Side-chain replacements in a minibinder for a GNAT family acetyltransferase

Our target is a GNAT family N-acetyltransferase from Actinomycetes. The site we are looking at combines strands, loops and a helix, and offers a mixture of charged and hydrophobic side chains.

Here is the target sequence: MPSSPTSTDGVATWNVRRERPSDEAQVHDVVTAAFDDPAVASLLADMRRDHCWLGLSFVAEHPERPGHVVGHVAYTRGWVDAPHRLIDVLVLSPLSVRPEVQRQGVGRQLLHRSLELLRGRPEPVVFLEGDPGYYGSSGFQPAGDLGFHRPSARIPPAAFQAWQLPTYDTGLSGPLVYPDIFWRHDAVGLRD

And here is the starting minibinder, 63 residues long: MREEYERRFAELRAALRELPEPLDELYVLMGRATAAFQDGGPRFERYFEDFIDEVERRAREAR

This is the structural model for those sequences.
């Protein structure tokens, strides 16, 4: 029997695709609502114009209402300061789901579908800082266990997490270096 | 040339690792300089000099 794109646990299948320019207003609303704070949406707006921006921005659409955006995730440029050279890597920030559809698998499908779309890229690792319970259950692992170092002591070690991409080499180690926009927006470290 | 900047970057990264923690602000400056170098923008030399100046300032303080 052909397998459905729907989750095997009966969770709705959300359409994950690359963000288009016409999505930007809805993405702003999704991010603002998800964090209940305009500061994260402001960071995202500035990221789009910053050297950190790679165009790696993805949305989740409602499956029965094309163009209705319910979730968003973006990946920026970052680096690992390895012994002999800086290695290009990706940093996930932010991940947002509209409050009214949270806990329905949107965030998990955004993560896994967007990470699948990244597999053709040369970067060996995706980093994030976030809730280890949520991201660990989605397949991320503590980055420190892989030999990477936090970009700041303000990040609890358990929140510093990594996803290995196909080009990952077990010899890779060193500090993660954030693009400076995260510092300019005071966006480094777990929030309350 | 590009190779010379990469050599100078490697020397600064090695020097940075010998400095006392915290190194957060040095990594901010390094990331800024790296991004400008990768983009080829006209501000690279300014950002690179900022990184050099801070590494050297901290090295003097650590003596």
């Amino acid at each position: 029997m052909p397998s459905s794109p729907t989750s095997t646990d009966g969770v709705a299948t959300w359409n994950v695709r690359r963000e288009r320019p016409s999505d930007e207003a809805q993405v702003h609303d999704v991010v603002t609502a998800a964090f209940d704070d305009p500061a994260v949406a402001s960071l995202l707006a500035d990221m789009r114009r910053d050297h950190c921006w790679l165009g790696l921005s993805f949305v989740a659409e409602h499956p029965e209402r094309p163009g209705h955006v319910v979730g968003h995730v973006a990946y920026t440029r970052g680096w690992v300061d390895a012994p002999h050279r800086l290695i290009d890597v990706l940093v996930l920030s932010p991940l947002s789901v509209r409050p009214e559809v949270q806990r329905q698998g949107v965030g998990r499908q955004l993560l896994h579908r967007s990470l699948e779309l990244l597999r053709g890229r040369p970067e060996p690792v995706v980093f994030l800082e976030g809730d280890p319970g949520y991201y660990g259950s989605s397949g991320f692992q503590p980055a420190g266990d892989l030999g990477f170092h936090r970009p700041s002591a303000r990040i609890p070690p358990a929140a510093f997490q990594a996803w290995q991409l196909p080009t990952y080499d077990t010899g890779l180690s060193g500090p993660l270096v954030y693009p400076d926009i995260f510092w300019r927006h005071d966006a480094v470290g777990l929030r309350d | 040339m590009r190779e010379e900047y990469e050599r100078r970057f490697a020397e600064l990264r090695a020097a940075l690792r010998e400095l006392p923690e915290p190194l957060d602000e040095l990594y901010v400056l390094m990331g800024r300089a790296t991004a400008a170098f990768q983009d080829g923008g006209p501000r690279f030399e300014r950002y690179f000099e900022d990184f050099i100046d801070e590494v050297e300032r901290r090295a003097r303080e650590a003596r």

All the structures and binding outcomes that follow are computational estimates, and none has been measured.

The binder's first helix brings R13 and R17 up to target D81. Its second helix runs across the site, from target S152 and W183 at one end to H51, R77 and W79 at the other. Each mutant is built on the best design so far and compared with it. I call that design the reference.

We begin with R13L, in the first helix, which is predicted to bind less tightly than the reference. The arginine forms a salt bridge with target D81, hydrogen-bonds to the backbone of A82 and lies against R85 and L86. The mutant has no reliable placement, but leucine cannot make those polar links, and with nothing else changed their loss seems to go uncompensated.

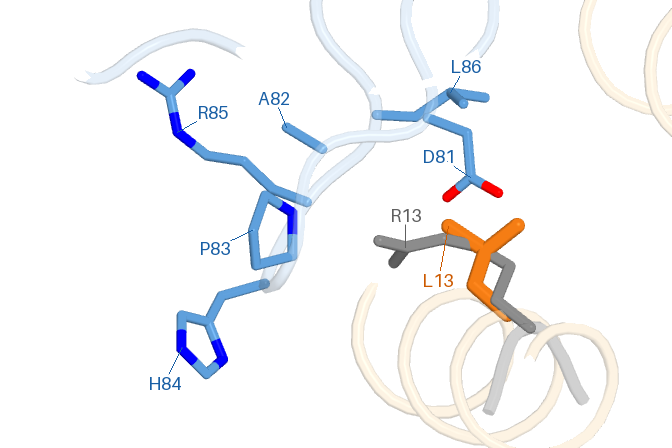
R13L near target D81, A82, R85 and L86, with the old side chain in gray, the new one in orange and target residues in blue. Only one of the repeated predictions is pictured each time, with dashes for its possible hydrogen bonds; the description keeps to bonds found in a majority of the models.

After Y27I and A35L together, both in the second helix, the computed affinity is far lower. Binder Y27 hydrogen-bonds to target D81 and rests on P175 and V177, while binder A35 sits against target H51 and W79. Isoleucine gives up the ring and hydroxyl, and leucine adds bulk. Either could contribute.

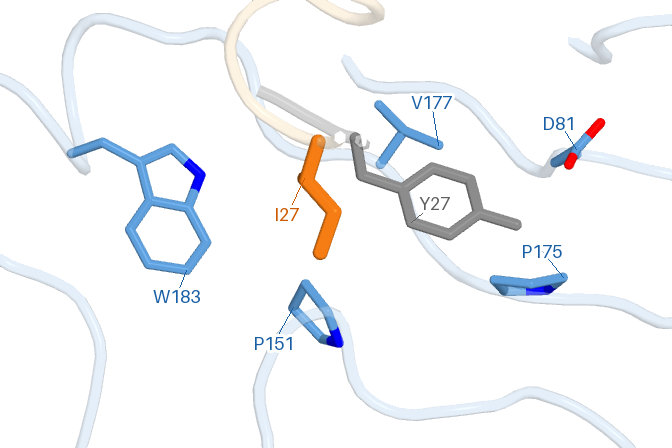
Y27I overlaid on the reference pose, near target D81, P175 and V177.

According to the model, R32S probably impairs recognition of the target. From the middle of the second helix, the arginine lies along target D180 and pairs with its charge. Serine is short and neutral, so it presumably supplies neither the reach nor the attraction.

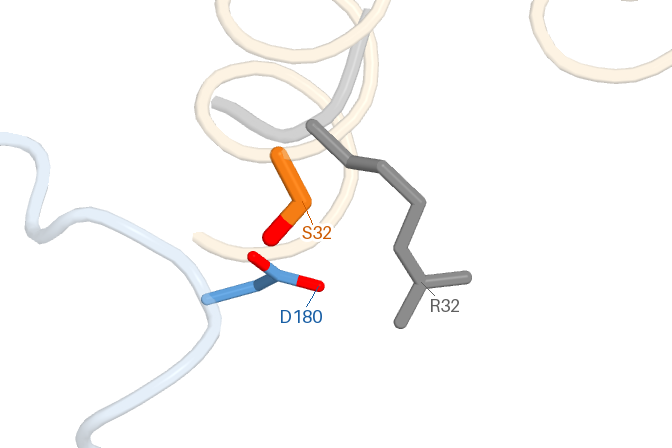
R32S overlaid on the reference pose, beside target D180.

When Y27E is introduced, the modelled complex is far weaker. Here position 27 changes alone. The likely trouble is twofold: target P175 and V177 lose their aromatic partner, and acidic D81 faces a negative charge where it had a hydrogen-bond donor.

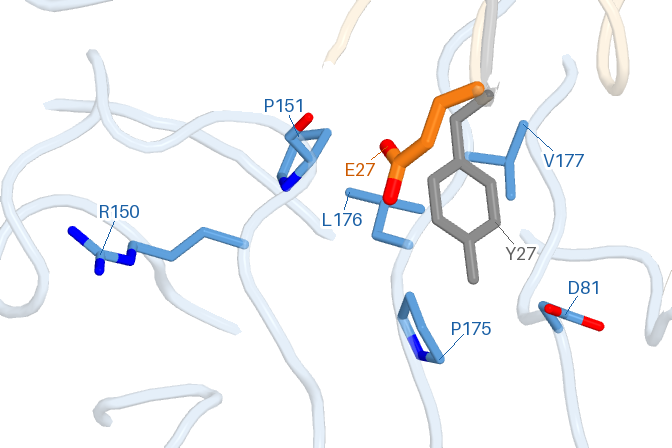
Y27E overlaid on the reference pose, with target D81, P175 and V177.

The R17E mutant is expected to bind less tightly than the reference. This first-helix arginine makes a salt bridge to target D81 and a hydrogen bond to the backbone of A82. Reversing its charge plausibly removes both and adds repulsion.

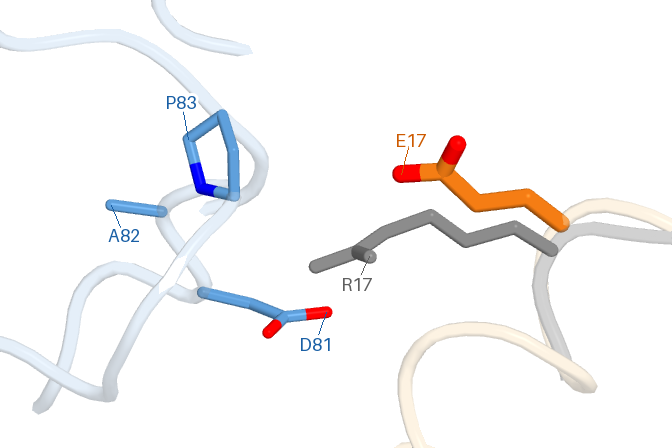
R17E overlaid on the reference pose, near target D81, A82 and P83.

With D24V and G31E, predicted affinity falls sharply. Binder D24, early in the second helix, hydrogen-bonds to target S152 and touches W183, and a valine side chain cannot keep that bond. Binder G31 just grazes target W79, V177 and Y178, where glutamate may not fit. This pair alone cannot tell us how the cost divides.

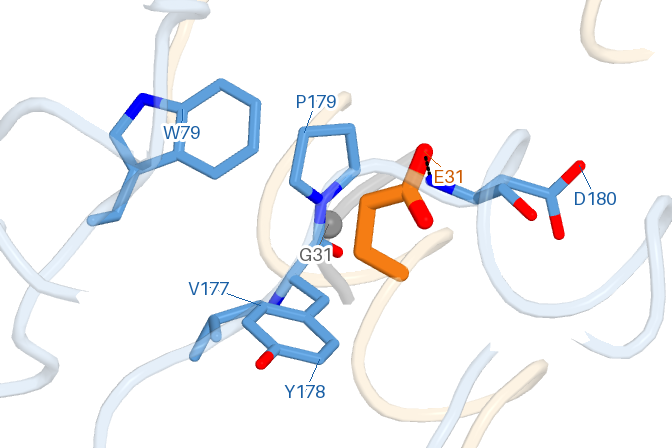
G31E among target W79, V177, Y178 and D180.

The model suggests that Q38I impairs recognition. Near the end of the second helix, the glutamine hydrogen-bonds to target W79 and D88. Its amide can both donate and accept, whereas isoleucine's side chain does neither, which may explain the decline.

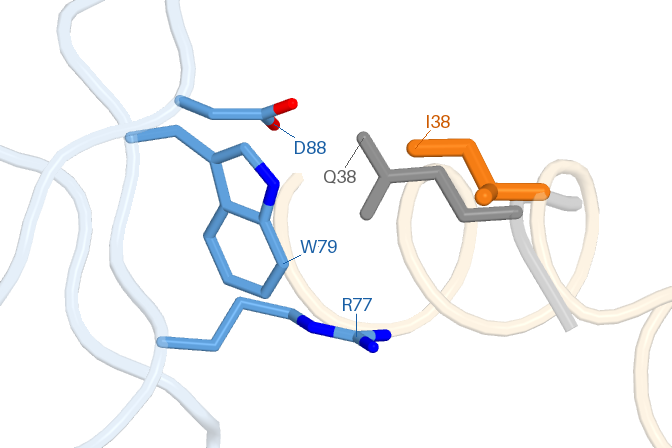
Q38I overlaid on the reference pose, by target R77, W79 and D88.

When D24Y goes in, the computed complex is weaker. You might expect a ring to suit nearby target W183, but no dependable bound arrangement emerges. Perhaps the bulky tyrosine cannot reproduce the carboxylate's hydrogen bond to target S152.

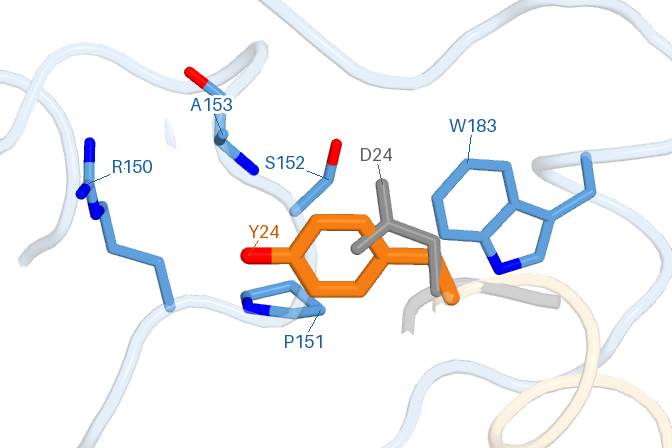
D24Y overlaid on the reference pose, near target S152 and W183.

The mutant carrying Y27F and R32E is predicted to bind far less tightly than the reference. Phenylalanine keeps the ring but lacks the hydroxyl that bonds to target D81, and glutamate sets a like charge opposite target D180. Both replacements remove a partner for an acid, though we cannot separate their effects.

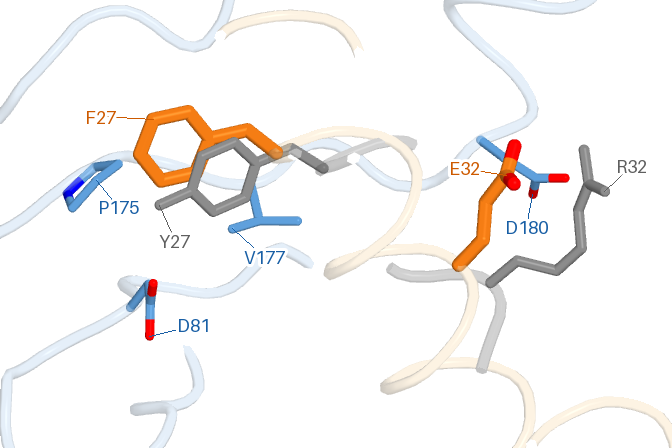
Y27F and R32E overlaid on the reference pose, with target D81, P175, V177 and D180.

After T34E, the modelled affinity is lower. This second-helix threonine nestles against target W79 and L86. A longer, charged side chain would probably have to shed water beside these hydrophobic residues, with little in return.

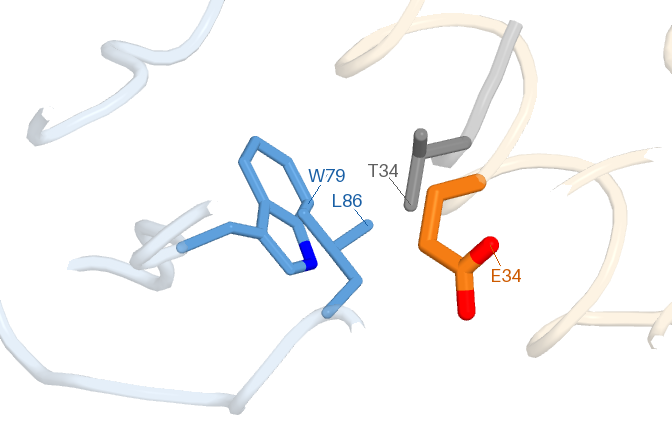
T34E beside target W79 and L86.

By the model's estimate, R13Y with V28I probably weakens recognition. Tyrosine cannot replace the arginine's salt bridge to target D81, and isoleucine enlarges a second-helix valine that already meets target W183. Which matters more is unresolved. Our reference is still the starting design.

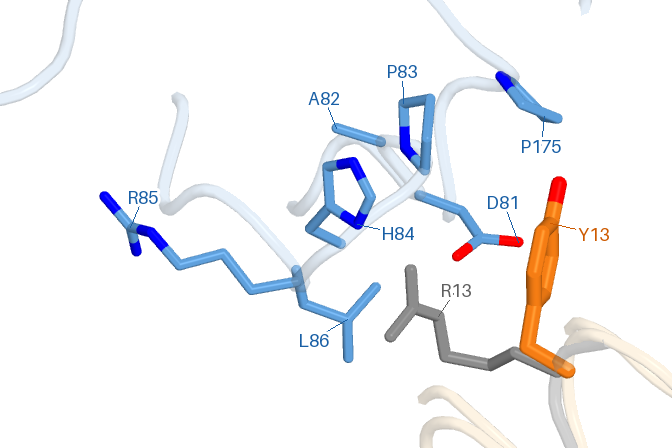
R13Y overlaid on the reference pose, near target D81, A82, R85 and L86.

When D24E is introduced, the predicted complex is tighter. Glutamate keeps the aspartate's hydrogen bond to target S152 and its contact with W183, while binder M30 eases away from target D81 and V177. The extra methylene may let the carboxylate sit more comfortably, but the contacts do not really explain the gain. We carry E24 forward in the new reference.

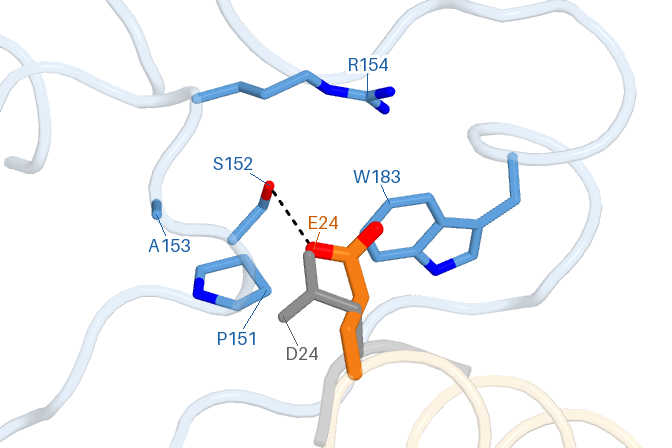
D24E with target P151, S152 and W183.

The mutant with A35L and D39E is computed to bind less tightly than this reference. Leucine keeps the alanine's contacts with target H51 and W79 and adds C52, and binder R17 now touches target P83. At the end of the second helix, however, E39 merely rests against target H51, losing the aspartate's hydrogen bond to it and the salt bridge to R77. Those losses may outweigh the added packing, although the leucine could carry its own cost.

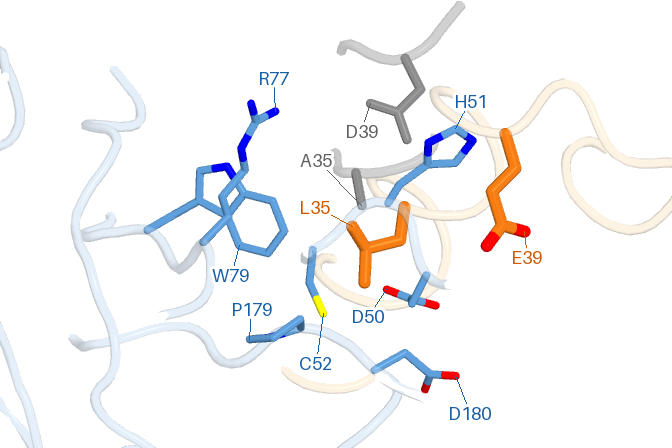
A35L and D39E near target H51, C52, R77 and W79.

After G31E alone, the expected affinity is far lower. So this replacement is damaging even without D24V. Glycine presumably lets the helix pass close over target W79, V177 and Y178, leaving little room for a long, charged side chain.

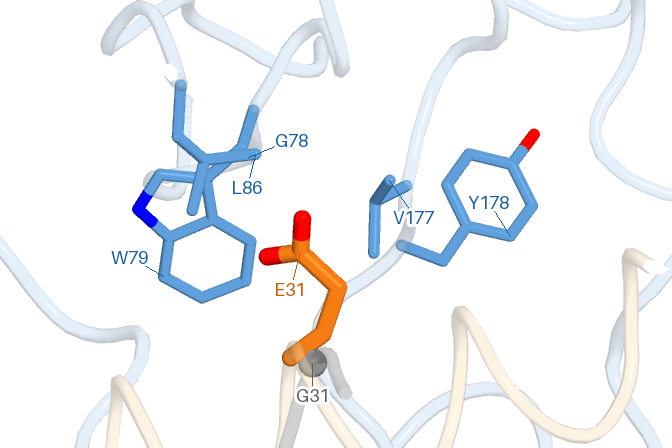
G31E overlaid on the reference pose, among target W79, V177 and Y178.

In the model, R13I with M30L probably enhances recognition. Isoleucine gives up the arginine's links to target D81 and A82 and settles against L86. Leucine at binder position 30 also packs against target L86, which the methionine only brushes in the reference, and binder A36 gains contact with target H51. A small hydrophobic cluster seems to repay the lost polar bonds. Recall that R13L alone fares worse: the difference could lie in isoleucine's shape, in L30 or in the E24 background. Both replacements join the reference.

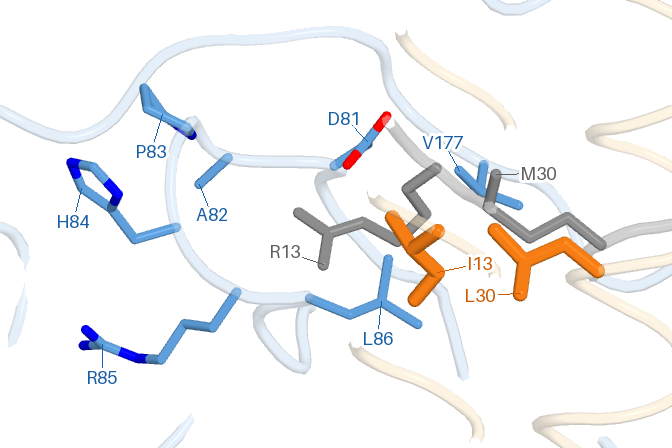
R13I and M30L around target D81, A82, L86 and V177.

With I52A, the modelled complex is tighter. This position is in the binder's third helix, and neither side chain keeps any lasting contact with the target. The effect may be indirect, since the contacts offer no explanation. A52 is carried forward.

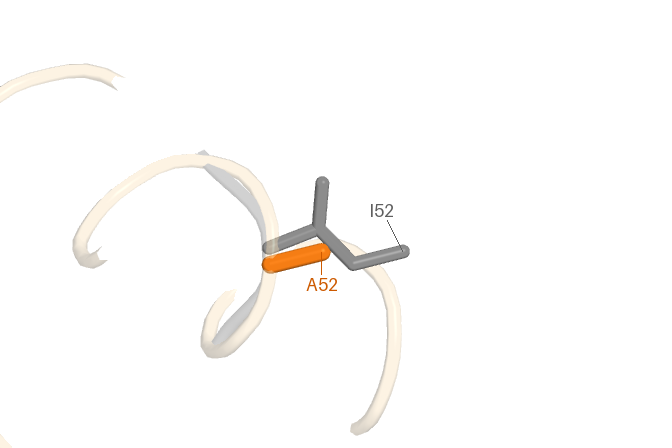
I52A in the binder, with no target residue close enough to be drawn.

The A35K mutant is predicted to bind far less tightly than the reference. Alanine fits against target H51 and W79, where lysine would likely crowd the rings and bring a positive charge near target R77. We keep the alanine.

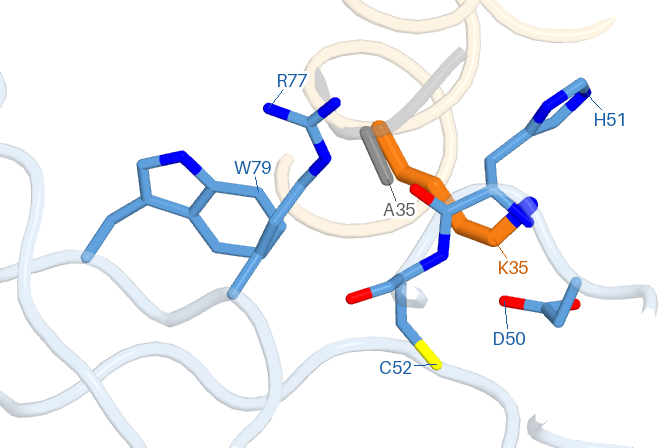
A35K overlaid on the reference pose, near target H51, R77 and W79.

The best design in this series therefore carries R13I, D24E, M30L and I52A. Its interface is modelled with confidence, and in predicted binding it ranks far above the start.

Here is its sequence: MREEYERRFAELIAALRELPEPLEELYVLLGRATAAFQDGGPRFERYFEDFADEVERRAREAR

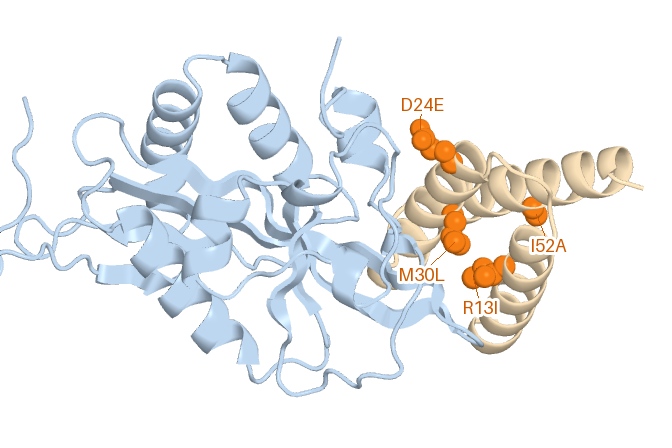
The whole final complex, with the target in pale blue, the binder in pale orange and the side chains changed by R13I, D24E, M30L and I52A as orange spheres.

So what does this target want from a binder? The predictions favor a second helix that lies close to the surface, with glycine at 31, alanine at 35 and a compact threonine at 34 around target W79, and with binder V28 against target W183. They favor isoleucine at 13 and leucine at 30, taken as a pair, against target L86. Alanine at 52 is also preferred, for reasons the interface does not reveal.

Around that packing, they favor well-matched polar partners: arginine at 17 and tyrosine at 27 for target D81, glutamate at 24 for S152, and glutamine at 38 for R77, W79 and D88. Aspartate at 39 serves target H51 and R77, though it is never changed alone. Arginine at 32 stays against target D180, even without a salt bridge in the final model.

What the predictions disfavor is an acid facing target D81, a short serine at 32, a hydrophobic or aromatic side chain in place of the hydrogen-bonding ones at 24 and 38, and a long, charged side chain at 31, 34 or 35, where the helix lies against the target.